# Tuning a nanobody against an InsJ-like helix-turn-helix protein

The target is the insertion element IS150 protein InsJ-like helix-turn-helix domain-containing protein from *Exiguobacterium*.

Target sequence: MSTNTLEQRMNAVLDCLAAAKDYQRIAGRHDVSYQQLYNWVRRYESGGIPALTDRRGRKLRSERLTSTQHTP

Starting nanobody, numbered sequentially along the chain: QVQLVESGGGMVQPGGSLRLSCAASGFTVSDEYMSWVRRAPGKGPEWVSTIGPKDGSTDYADSVKGRFTISRDNAKNTLYLQMNSLKPEDTALYYCAKPNFDYYSPRIYWGQGTQVTVSS

Co-folded model of the target and the binder:
Amino acid sequence: MSTNTLEQRMNAVLDCLAAAKDYQRIAGRHDVSYQQLYNWVRRYESGGIPALTDRRGRKLRSERLTSTQHTP
Amino acid sequence: QVQLVESGGGMVQPGGSLRLSCAASGFTVSDEYMSWVRRAPGKGPEWVSTIGPKDGSTDYADSVKGRFTISRDNAKNTLYLQMNSLKPEDTALYYCAKPNFDYYSPRIYWGQGTQVTVSS
Repeated sequence: MSTNTLEQRMNAVLDCLAAAKDYQRIAGRHDVSYQQLYNWVRRYESGGIPALTDRRGRKLRSERLTSTQHTP
Repeated sequence: QVQLVESGGGMVQPGGSLRLSCAASGFTVSDEYMSWVRRAPGKGPEWVSTIGPKDGSTDYADSVKGRFTISRDNAKNTLYLQMNSLKPEDTALYYCAKPNFDYYSPRIYWGQGTQVTVSS
């Protein structure tokens, strides 16, 4: 399993979209819940790759914020 | 009209290097999150790398980190993937990808892909 959060989410989302949004099967393949996968796909479709990053992680470090200049 | 054309694939020995190119038209590469995605035979799509708009921040799949470098040439409107220390498991059809944020029909734009084959 990848330690990269974006990688995990992108792979699950891409797989799901290629499988005609078969959430149940794809969630099982990626060892995540149906609701988690559904939320990731919805986030991706509304906000793209930035919406799948861990920008809402608690206690974000200053160096993380200064190195990822996202425009909301 | 959006068009993405990948090139630079080929057959290389393990440990070799290749540089993939993605010529883009119909949009400005530096305004988008641009990605490389690959498909090995019998497998679903696998995200490889993304470069962000403007400042060009990058991210990589764990399996390629330290070996692959995504970049772009804004003057040529072209995305690149430099692949070093290639392994047989890197064998795949490589696509550059542009997300489309159409609220009614979101989809990813893909090129035709360029084949990378790593075997002795």

Every structure and binding outcome here is a prediction from modelling, not a measurement.

## p.Asp59Phe, p.Pro106Leu and p.Ile108Leu

This mutant puts hydrophobic side chains at the binder's Asp59 in CDR2 and Pro106 and Ile108 in CDR3. The starting design, our baseline, has no reliable pose, so its contacts are unknown. Relative to it, the predicted interaction is neither stronger nor weaker, and the substitutions are dropped.

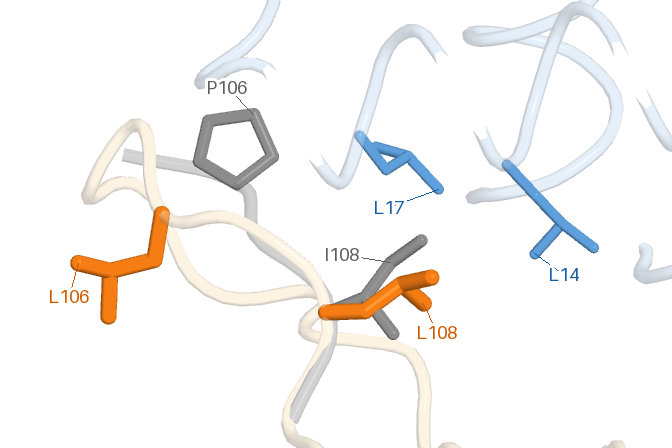
p.Ile108Leu and p.Pro106Leu with target Leu14 and Leu17, showing old side chains in gray, new ones in orange and target residues in blue. Dashes in these pictures mark polar contacts in a single prediction; only those that persist from model to model count as bonds in the text.

## p.Tyr33Ile, p.Thr50Val and p.Ile108Arg

The binder's Tyr33 in CDR1 and Thr50 in CDR2 become aliphatic, while Ile108 turns positive. With these in place, the target is predicted to be engaged worse than by the baseline, which stays. Neither design docks clearly enough to show why.

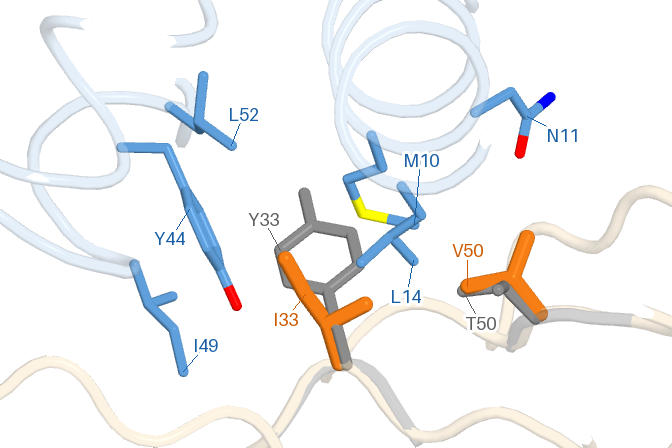
p.Tyr33Ile and p.Thr50Val with target Met10, Tyr44 and Ile49.

## p.Ser57Asp, p.Asp59Ile and p.Tyr103Glu

Here a negative charge moves from binder position 59 to 57 within CDR2, and another replaces Tyr103 in CDR3. Predicted affinity is maintained. The pose remains uncertain, and nothing is kept.

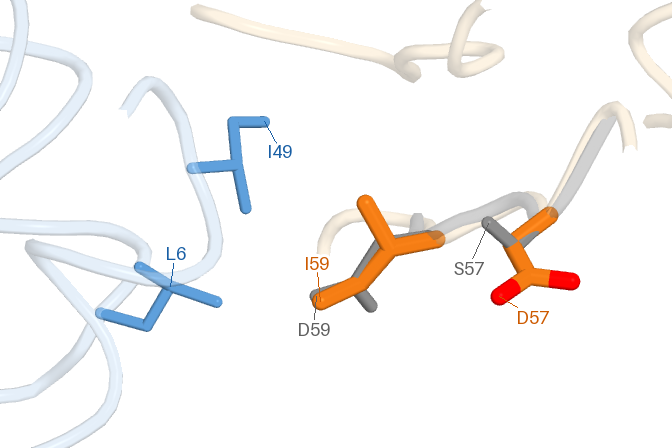
p.Asp59Ile and p.Ser57Asp with target Leu6 and Ile49.

## p.Tyr33His, p.Ser35Asn and p.Asp59Ser

These polar swaps, two in CDR1 and one in CDR2, are expected to leave binding as is. No dependable interface emerges, and the baseline stands.

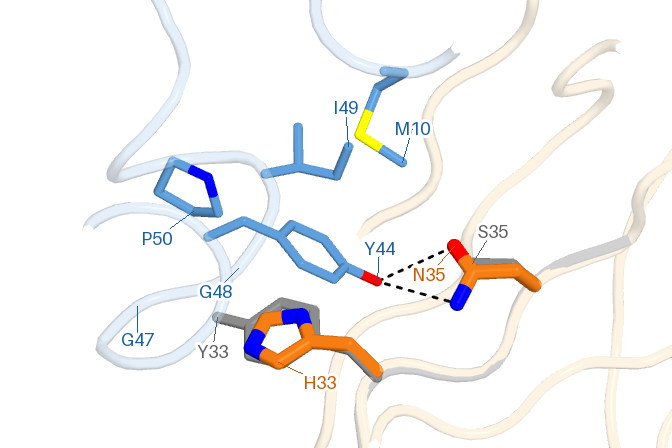
p.Tyr33His and p.Ser35Asn with target Tyr44, Ile49 and Pro50.

## p.Tyr33Trp, p.Thr50Lys and p.Pro106Lys

CDR1 gets a larger ring, and the other two loops each gain a lysine. Relative to the baseline, this makes the modelled interaction weaker. The mutant is discarded, with no trustworthy pose to explain the loss.

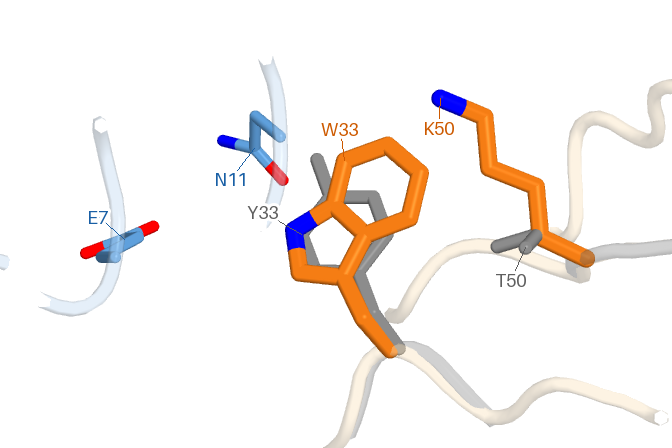
p.Tyr33Trp and p.Thr50Lys with target Glu7 and Asn11.

## p.Ser35Trp, p.Asp59Ile and p.Tyr103Leu

Each binder loop receives a hydrophobic residue. With all three in place, the target is engaged about as well as before in the model. The pose is still unresolved, and the starting design remains the baseline.

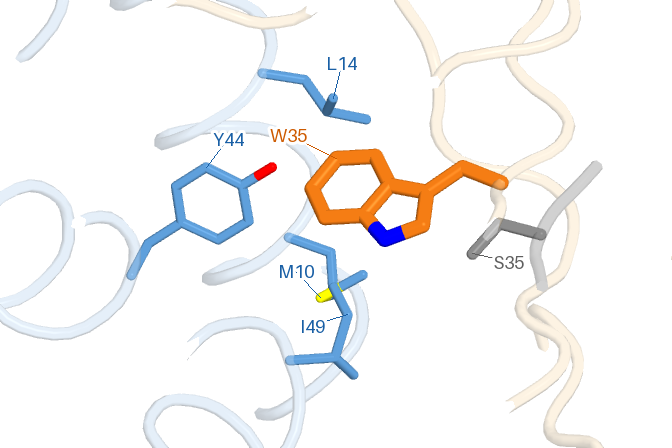
p.Ser35Trp with target Met10, Leu14, Tyr44 and Ile49.

## p.Gly52Trp, p.Pro99Met and p.Tyr103Pro

Gly52 in CDR2 gains a large ring, while CDR3 loses a proline at 99 and acquires one at 103. Predicted affinity improves greatly, and this mutant becomes the baseline.

A clear pose now appears. The binder's Trp52 rests on target Ile49 and Thr53, and its Met99 lies against target Tyr44 and Ile49. Binder Pro103 makes no consistent contact. Covering this hydrophobic patch from two loops probably helps, though no one substitution can take the credit.

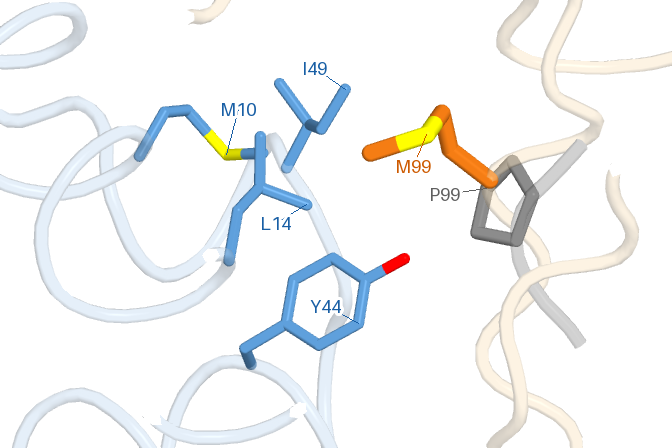
p.Pro99Met with target Met10, Leu14, Tyr44 and Ile49.

## p.Tyr33Gln, p.Ser35Asp and p.Ser57Arg

In CDR1, Tyr33 sits against target Ile49 and Pro50, and Ser35 grazes that isoleucine. Ser57 in CDR2 has no stable partner. Replacing them is expected to weaken binding sharply, so the baseline holds. The defined pose disappears, perhaps because an amide and a carboxylate suit this nonpolar surface poorly.

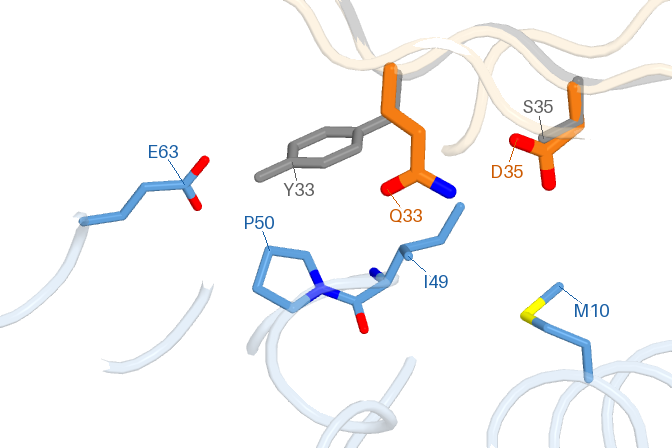
p.Tyr33Gln and p.Ser35Asp overlaid on the baseline pose, with target Met10, Ile49 and Pro50.

## p.Tyr33Lys, p.Trp52Tyr and p.Ile108Met

The binder's Tyr33 and Trp52 both touch target Ile49, while its Ile108 meets target Tyr44. Relative to the baseline, the substitutions make the predicted interaction far weaker and are dropped. The mutant cannot be placed reliably, plausibly because three packing contacts are disturbed at once.

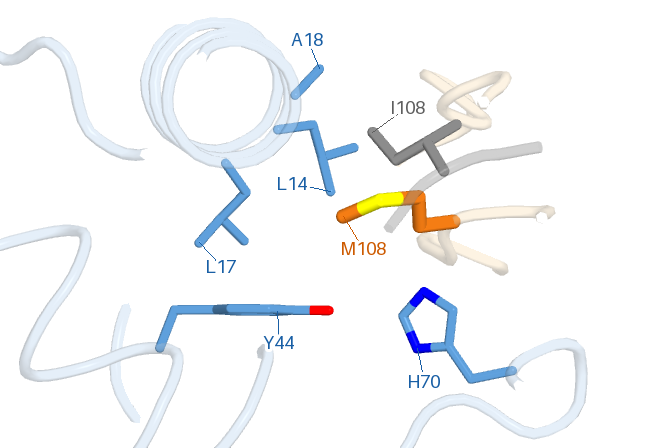
p.Ile108Met with target Leu14, Leu17 and Tyr44.

## p.Trp52Ser, p.Phe101His and p.Arg107Ser

Binder Trp52 covers target Ile49 and Thr53. In CDR3, Phe101 lies along target Ser46, Gly47 and Gly48, while the binder's Arg107 has no lasting contact. With all three replaced, predicted engagement matches the baseline, which is retained.

Binder Ser52 makes no regular contact, and its Pro106 leaves target Glu45. However, binder His101 keeps the old ring's partners, and its Ser107 adds packing and a backbone hydrogen bond to target Tyr44. The gains may offset the losses.

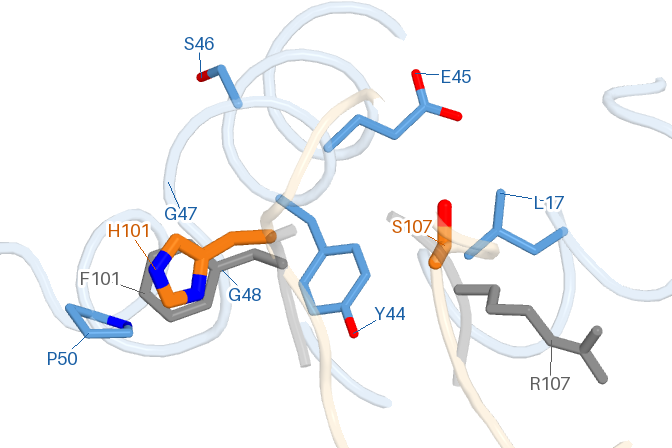
p.Phe101His and p.Arg107Ser with target Tyr44 through Gly48.

## p.Met99Ile, p.Phe101Asn and p.Pro106Lys

Three CDR3 residues change: Met99, on target Tyr44 and Ile49; Phe101, along target Ser46 to Gly48; and Pro106, on target Glu45. Computed affinity worsens greatly, and the mutant is set aside.

The binder's Ile99 and Lys106 keep the same partners, while its Asn101 trades packing for a hydrogen bond to the target's Gly48 backbone. The pose moves, and binder Thr50 loses target Ile49. Branched isoleucine may fit less comfortably than flexible methionine.

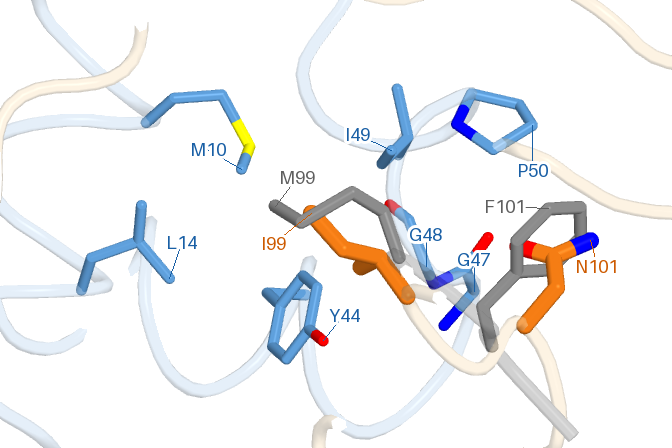
p.Phe101Asn and p.Met99Ile with target Tyr44, Gly48 and Ile49.

## p.Trp52Ser, p.Met99Leu and p.Phe101His

The binder's Trp52 and Met99 share target Ile49, and its Phe101 spans target Ser46 to Gly48. This combination is expected to weaken binding substantially and is not kept.

Binder Ser52 is again disengaged, its Leu99 still reaches target Tyr44 and Ile49, and its His101 misses target Ser46. Framework Asp62 gains a hydrogen bond to target Thr3. The earlier, tolerated Ser52/His101 mutant differs only in having Met99 and Ser107, which points to the leucine, the absent serine, or both.

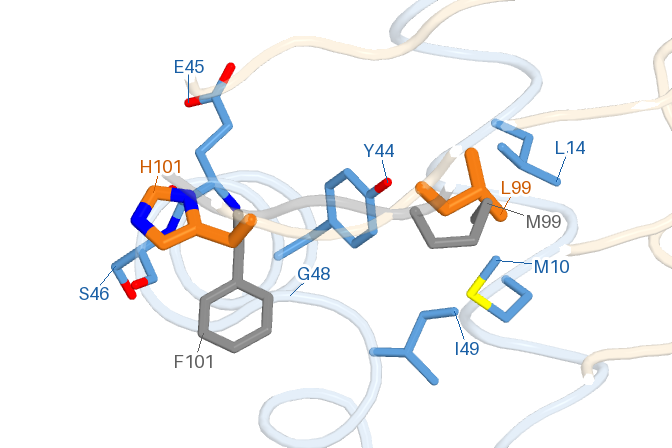
p.Phe101His and p.Met99Leu with target Tyr44, Ser46 and Ile49.

## p.Ser57His, p.Pro106Leu and p.Ile108Thr

Binder Ser57 has no regular partner, while its Pro106 and Ile108 touch target Glu45 and Tyr44, respectively. With the substitutions in place, modelled engagement is worse, and the baseline stays.

Binder His57 remains free, and its Leu106 keeps target Glu45. Its Thr108 hydrogen-bonds to target Tyr44, as framework Asp62 does to target Ser2. But the pose shifts and binder Met99 loses the tyrosine, suggesting that the new bonds do not repay the lost packing.

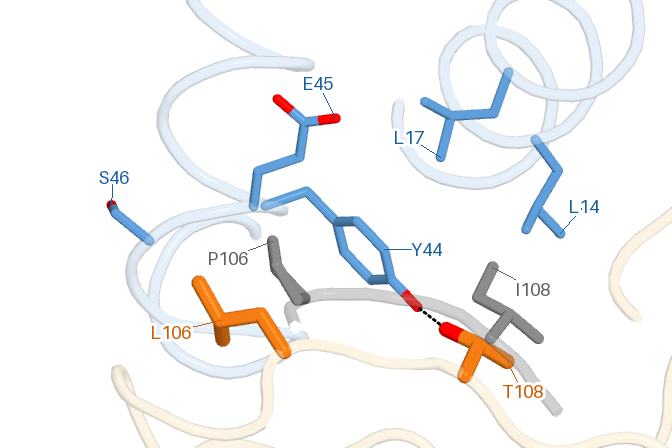
p.Ile108Thr and p.Pro106Leu with target Tyr44 and Glu45.

## p.Tyr33Phe, p.Asp55Gly and p.Met99Pro

Together, the binder's Tyr33 and Met99 cover target Tyr44, Ile49 and Pro50. Asp55 in CDR2 makes no persistent contact. Predicted affinity falls steeply, and the mutant is dropped. No clear pose survives, possibly because the short, rigid proline cannot reach where methionine did.

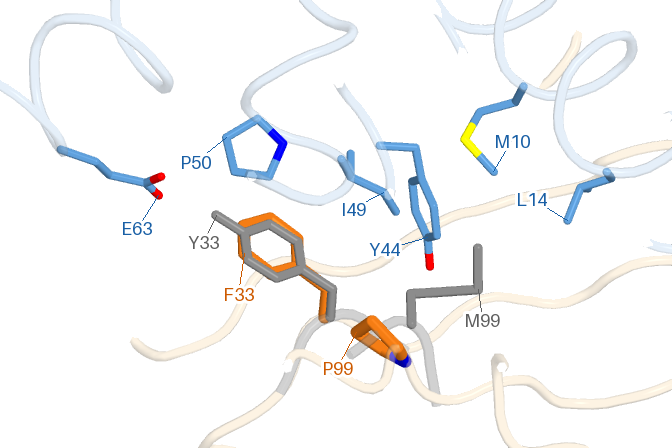
p.Tyr33Phe and p.Met99Pro overlaid on the baseline pose, with target Tyr44, Ile49 and Pro50.

## p.Thr50Phe, p.Met99Asp and p.Phe101Tyr

The binder's Thr50 and Met99 both press on target Ile49, and its Phe101 follows target Ser46 to Gly48. These substitutions are expected to weaken binding greatly, leaving the baseline unchanged.

In a shifted pose, binder Phe50 reaches target Leu6 and Ile49. Binder Asp99 meets target Gly48 and Ile49, hydrogen-bonding to the latter's backbone, but loses target Tyr44. The new tyrosine only brushes target Gly47, and the binder's Tyr33 and Pro106 release target Ile49 and Glu45, respectively. A charge on the hydrophobic patch is a likely cost.

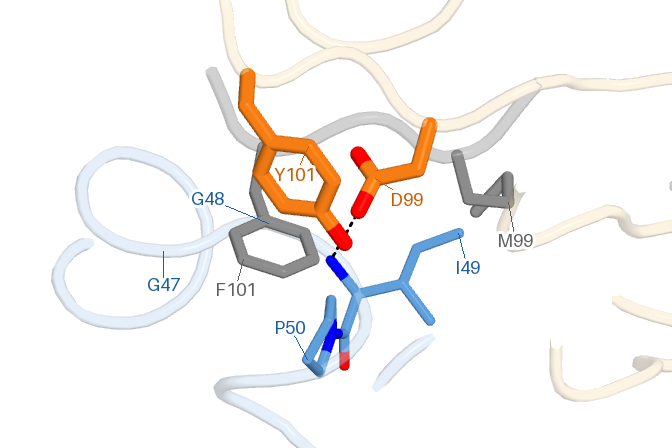
p.Phe101Tyr and p.Met99Asp with target Gly47 through Pro50.

## p.Tyr33Phe, p.Phe101Gln and p.Ile108Pro

Binder Tyr33 touches target Ile49 and Pro50, its Phe101 target Ser46 to Gly48, and its Ile108 target Tyr44. Relative to the baseline, the predicted interaction is neither stronger nor weaker, so nothing carries forward.

The binder's Phe33 and Pro108 preserve their contacts, whereas its Gln101 holds none. Apparently neither the hydroxyl at 33 nor the ring at 101 is essential.

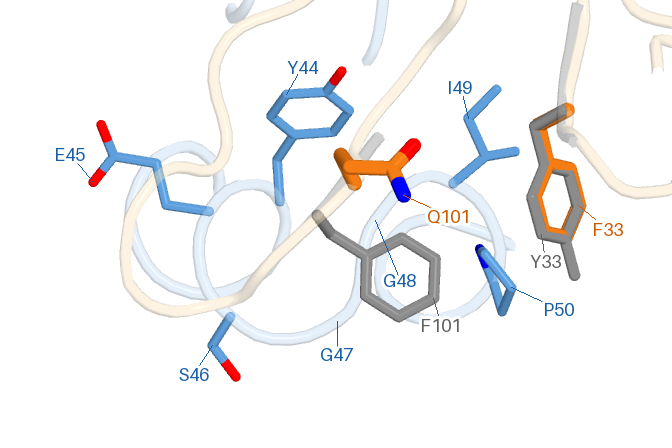
p.Phe101Gln and p.Tyr33Phe with target Tyr44 through Pro50.

## p.Tyr33Phe, p.Lys54Gly and p.Phe101Gln

The same two binder rings, lying along target Ser46 to Pro50, now change alongside CDR2's Lys54, which has no stable contact. With these in place, the target is predicted to be engaged better, and this mutant becomes the baseline.

Binder Phe33 retains target Ile49 and Pro50, while its Gly54 and Gln101 have no steady partners, so these contacts do not explain the gain. The edge over the previous mutant must involve the glycine, the retained Ile108, or both. Glycine might let CDR2 settle more easily.

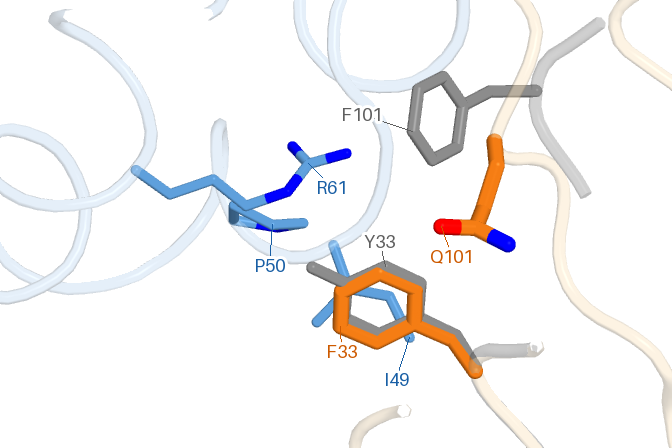
p.Phe101Gln and p.Tyr33Phe with target Ile49, Pro50 and Arg61.

## p.Trp52Gly, p.Met99Pro and p.Ile108Pro

Binder Trp52 now rests on target Pro50 and Thr53. Its Met99 and Ile108 share target Tyr44, with the methionine also on target Ile49. Predicted affinity worsens dramatically, and the baseline stands.

The pose becomes uncertain. Since proline at 108 is tolerated in an earlier mutant, returning binder positions 52 and 99 to their starting residues is the likelier cause.

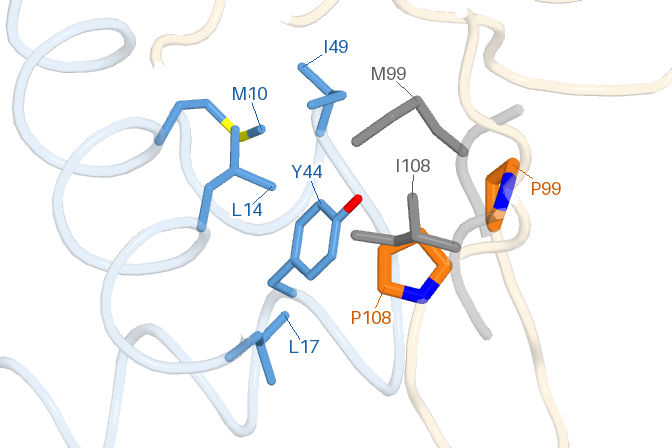
p.Ile108Pro and p.Met99Pro with target Leu14, Tyr44 and Ile49.

## p.Ser35Phe, p.Trp52Glu and p.Asp102Met

Binder Ser35 skims target Ile49, its Trp52 covers target Pro50 and Thr53, and CDR3's Asp102 just reaches target Glu45. The substitutions are expected to weaken binding severely and are dropped. No reliable pose remains. Crowding at 35 or a charge in place of the tryptophan could be responsible.

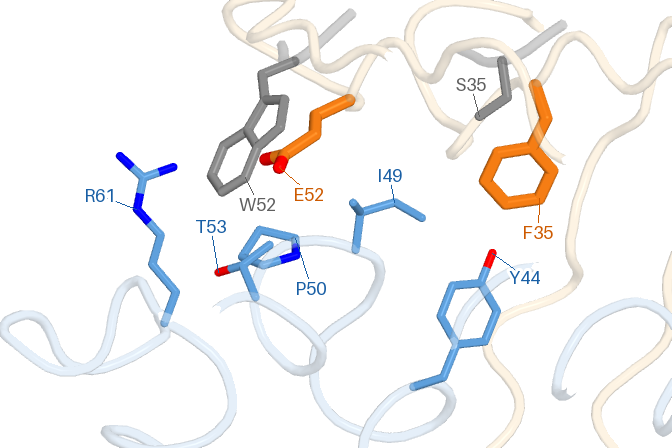
p.Trp52Glu and p.Ser35Phe with target Ile49, Pro50 and Thr53.

## The final design and what the predictions favor

The best design carries p.Tyr33Phe, p.Gly52Trp, p.Lys54Gly, p.Pro99Met, p.Phe101Gln and p.Tyr103Pro. It has a confidently modelled interface and is predicted to bind far better than the start.

Final sequence: QVQLVESGGGMVQPGGSLRLSCAASGFTVSDEFMSWVRRAPGKGPEWVSTIWPGDGSTDYADSVKGRFTISRDNAKNTLYLQMNSLKPEDTALYYCAKMNQDPYSPRIYWGQGTQVTVSS

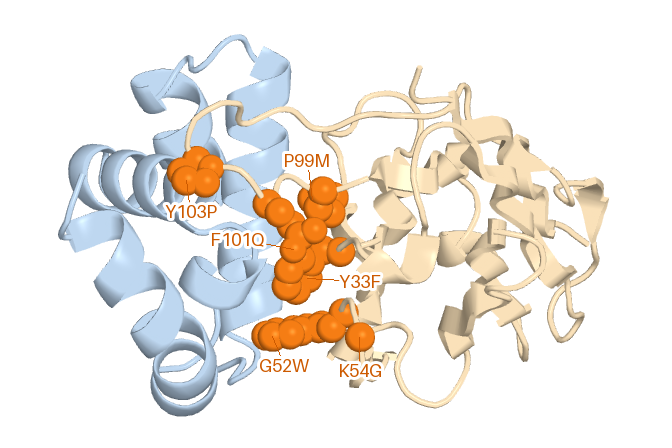
The final complex, with the target in pale blue, the binder in pale orange and side chains that differ from the start as orange spheres.

The predictions favor nonpolar cover over target Tyr44, Ile49 and Pro50. On the binder, that means methionine at 99, phenylalanine or tyrosine at 33, and a compact hydrophobic residue such as isoleucine at 108. Tryptophan at 52 extends the cover to target Thr53, though serine is tolerated in one combination. Position 101 needs no ring, and glycine at 54 may help.

Supporting contacts look worth preserving. The binder's Thr50 meets target Ile49, and its Asn100, Pro103 and Pro106 line target Tyr44 to Ser46. Framework Val37, Pro45 and Trp110 surround target Leu14, while framework Trp47 lies on target Leu6, Glu7 and Met10, although no mutant tests these framework positions.

Above all, the predictions argue against replacing binder Met99: every mutant that does so fares far worse, even with leucine or isoleucine, though always alongside other substitutions. They also disfavor combinations that put charges at binder positions 33, 35, 50 or 52, or that exchange packing on target Tyr44 for a hydrogen bond.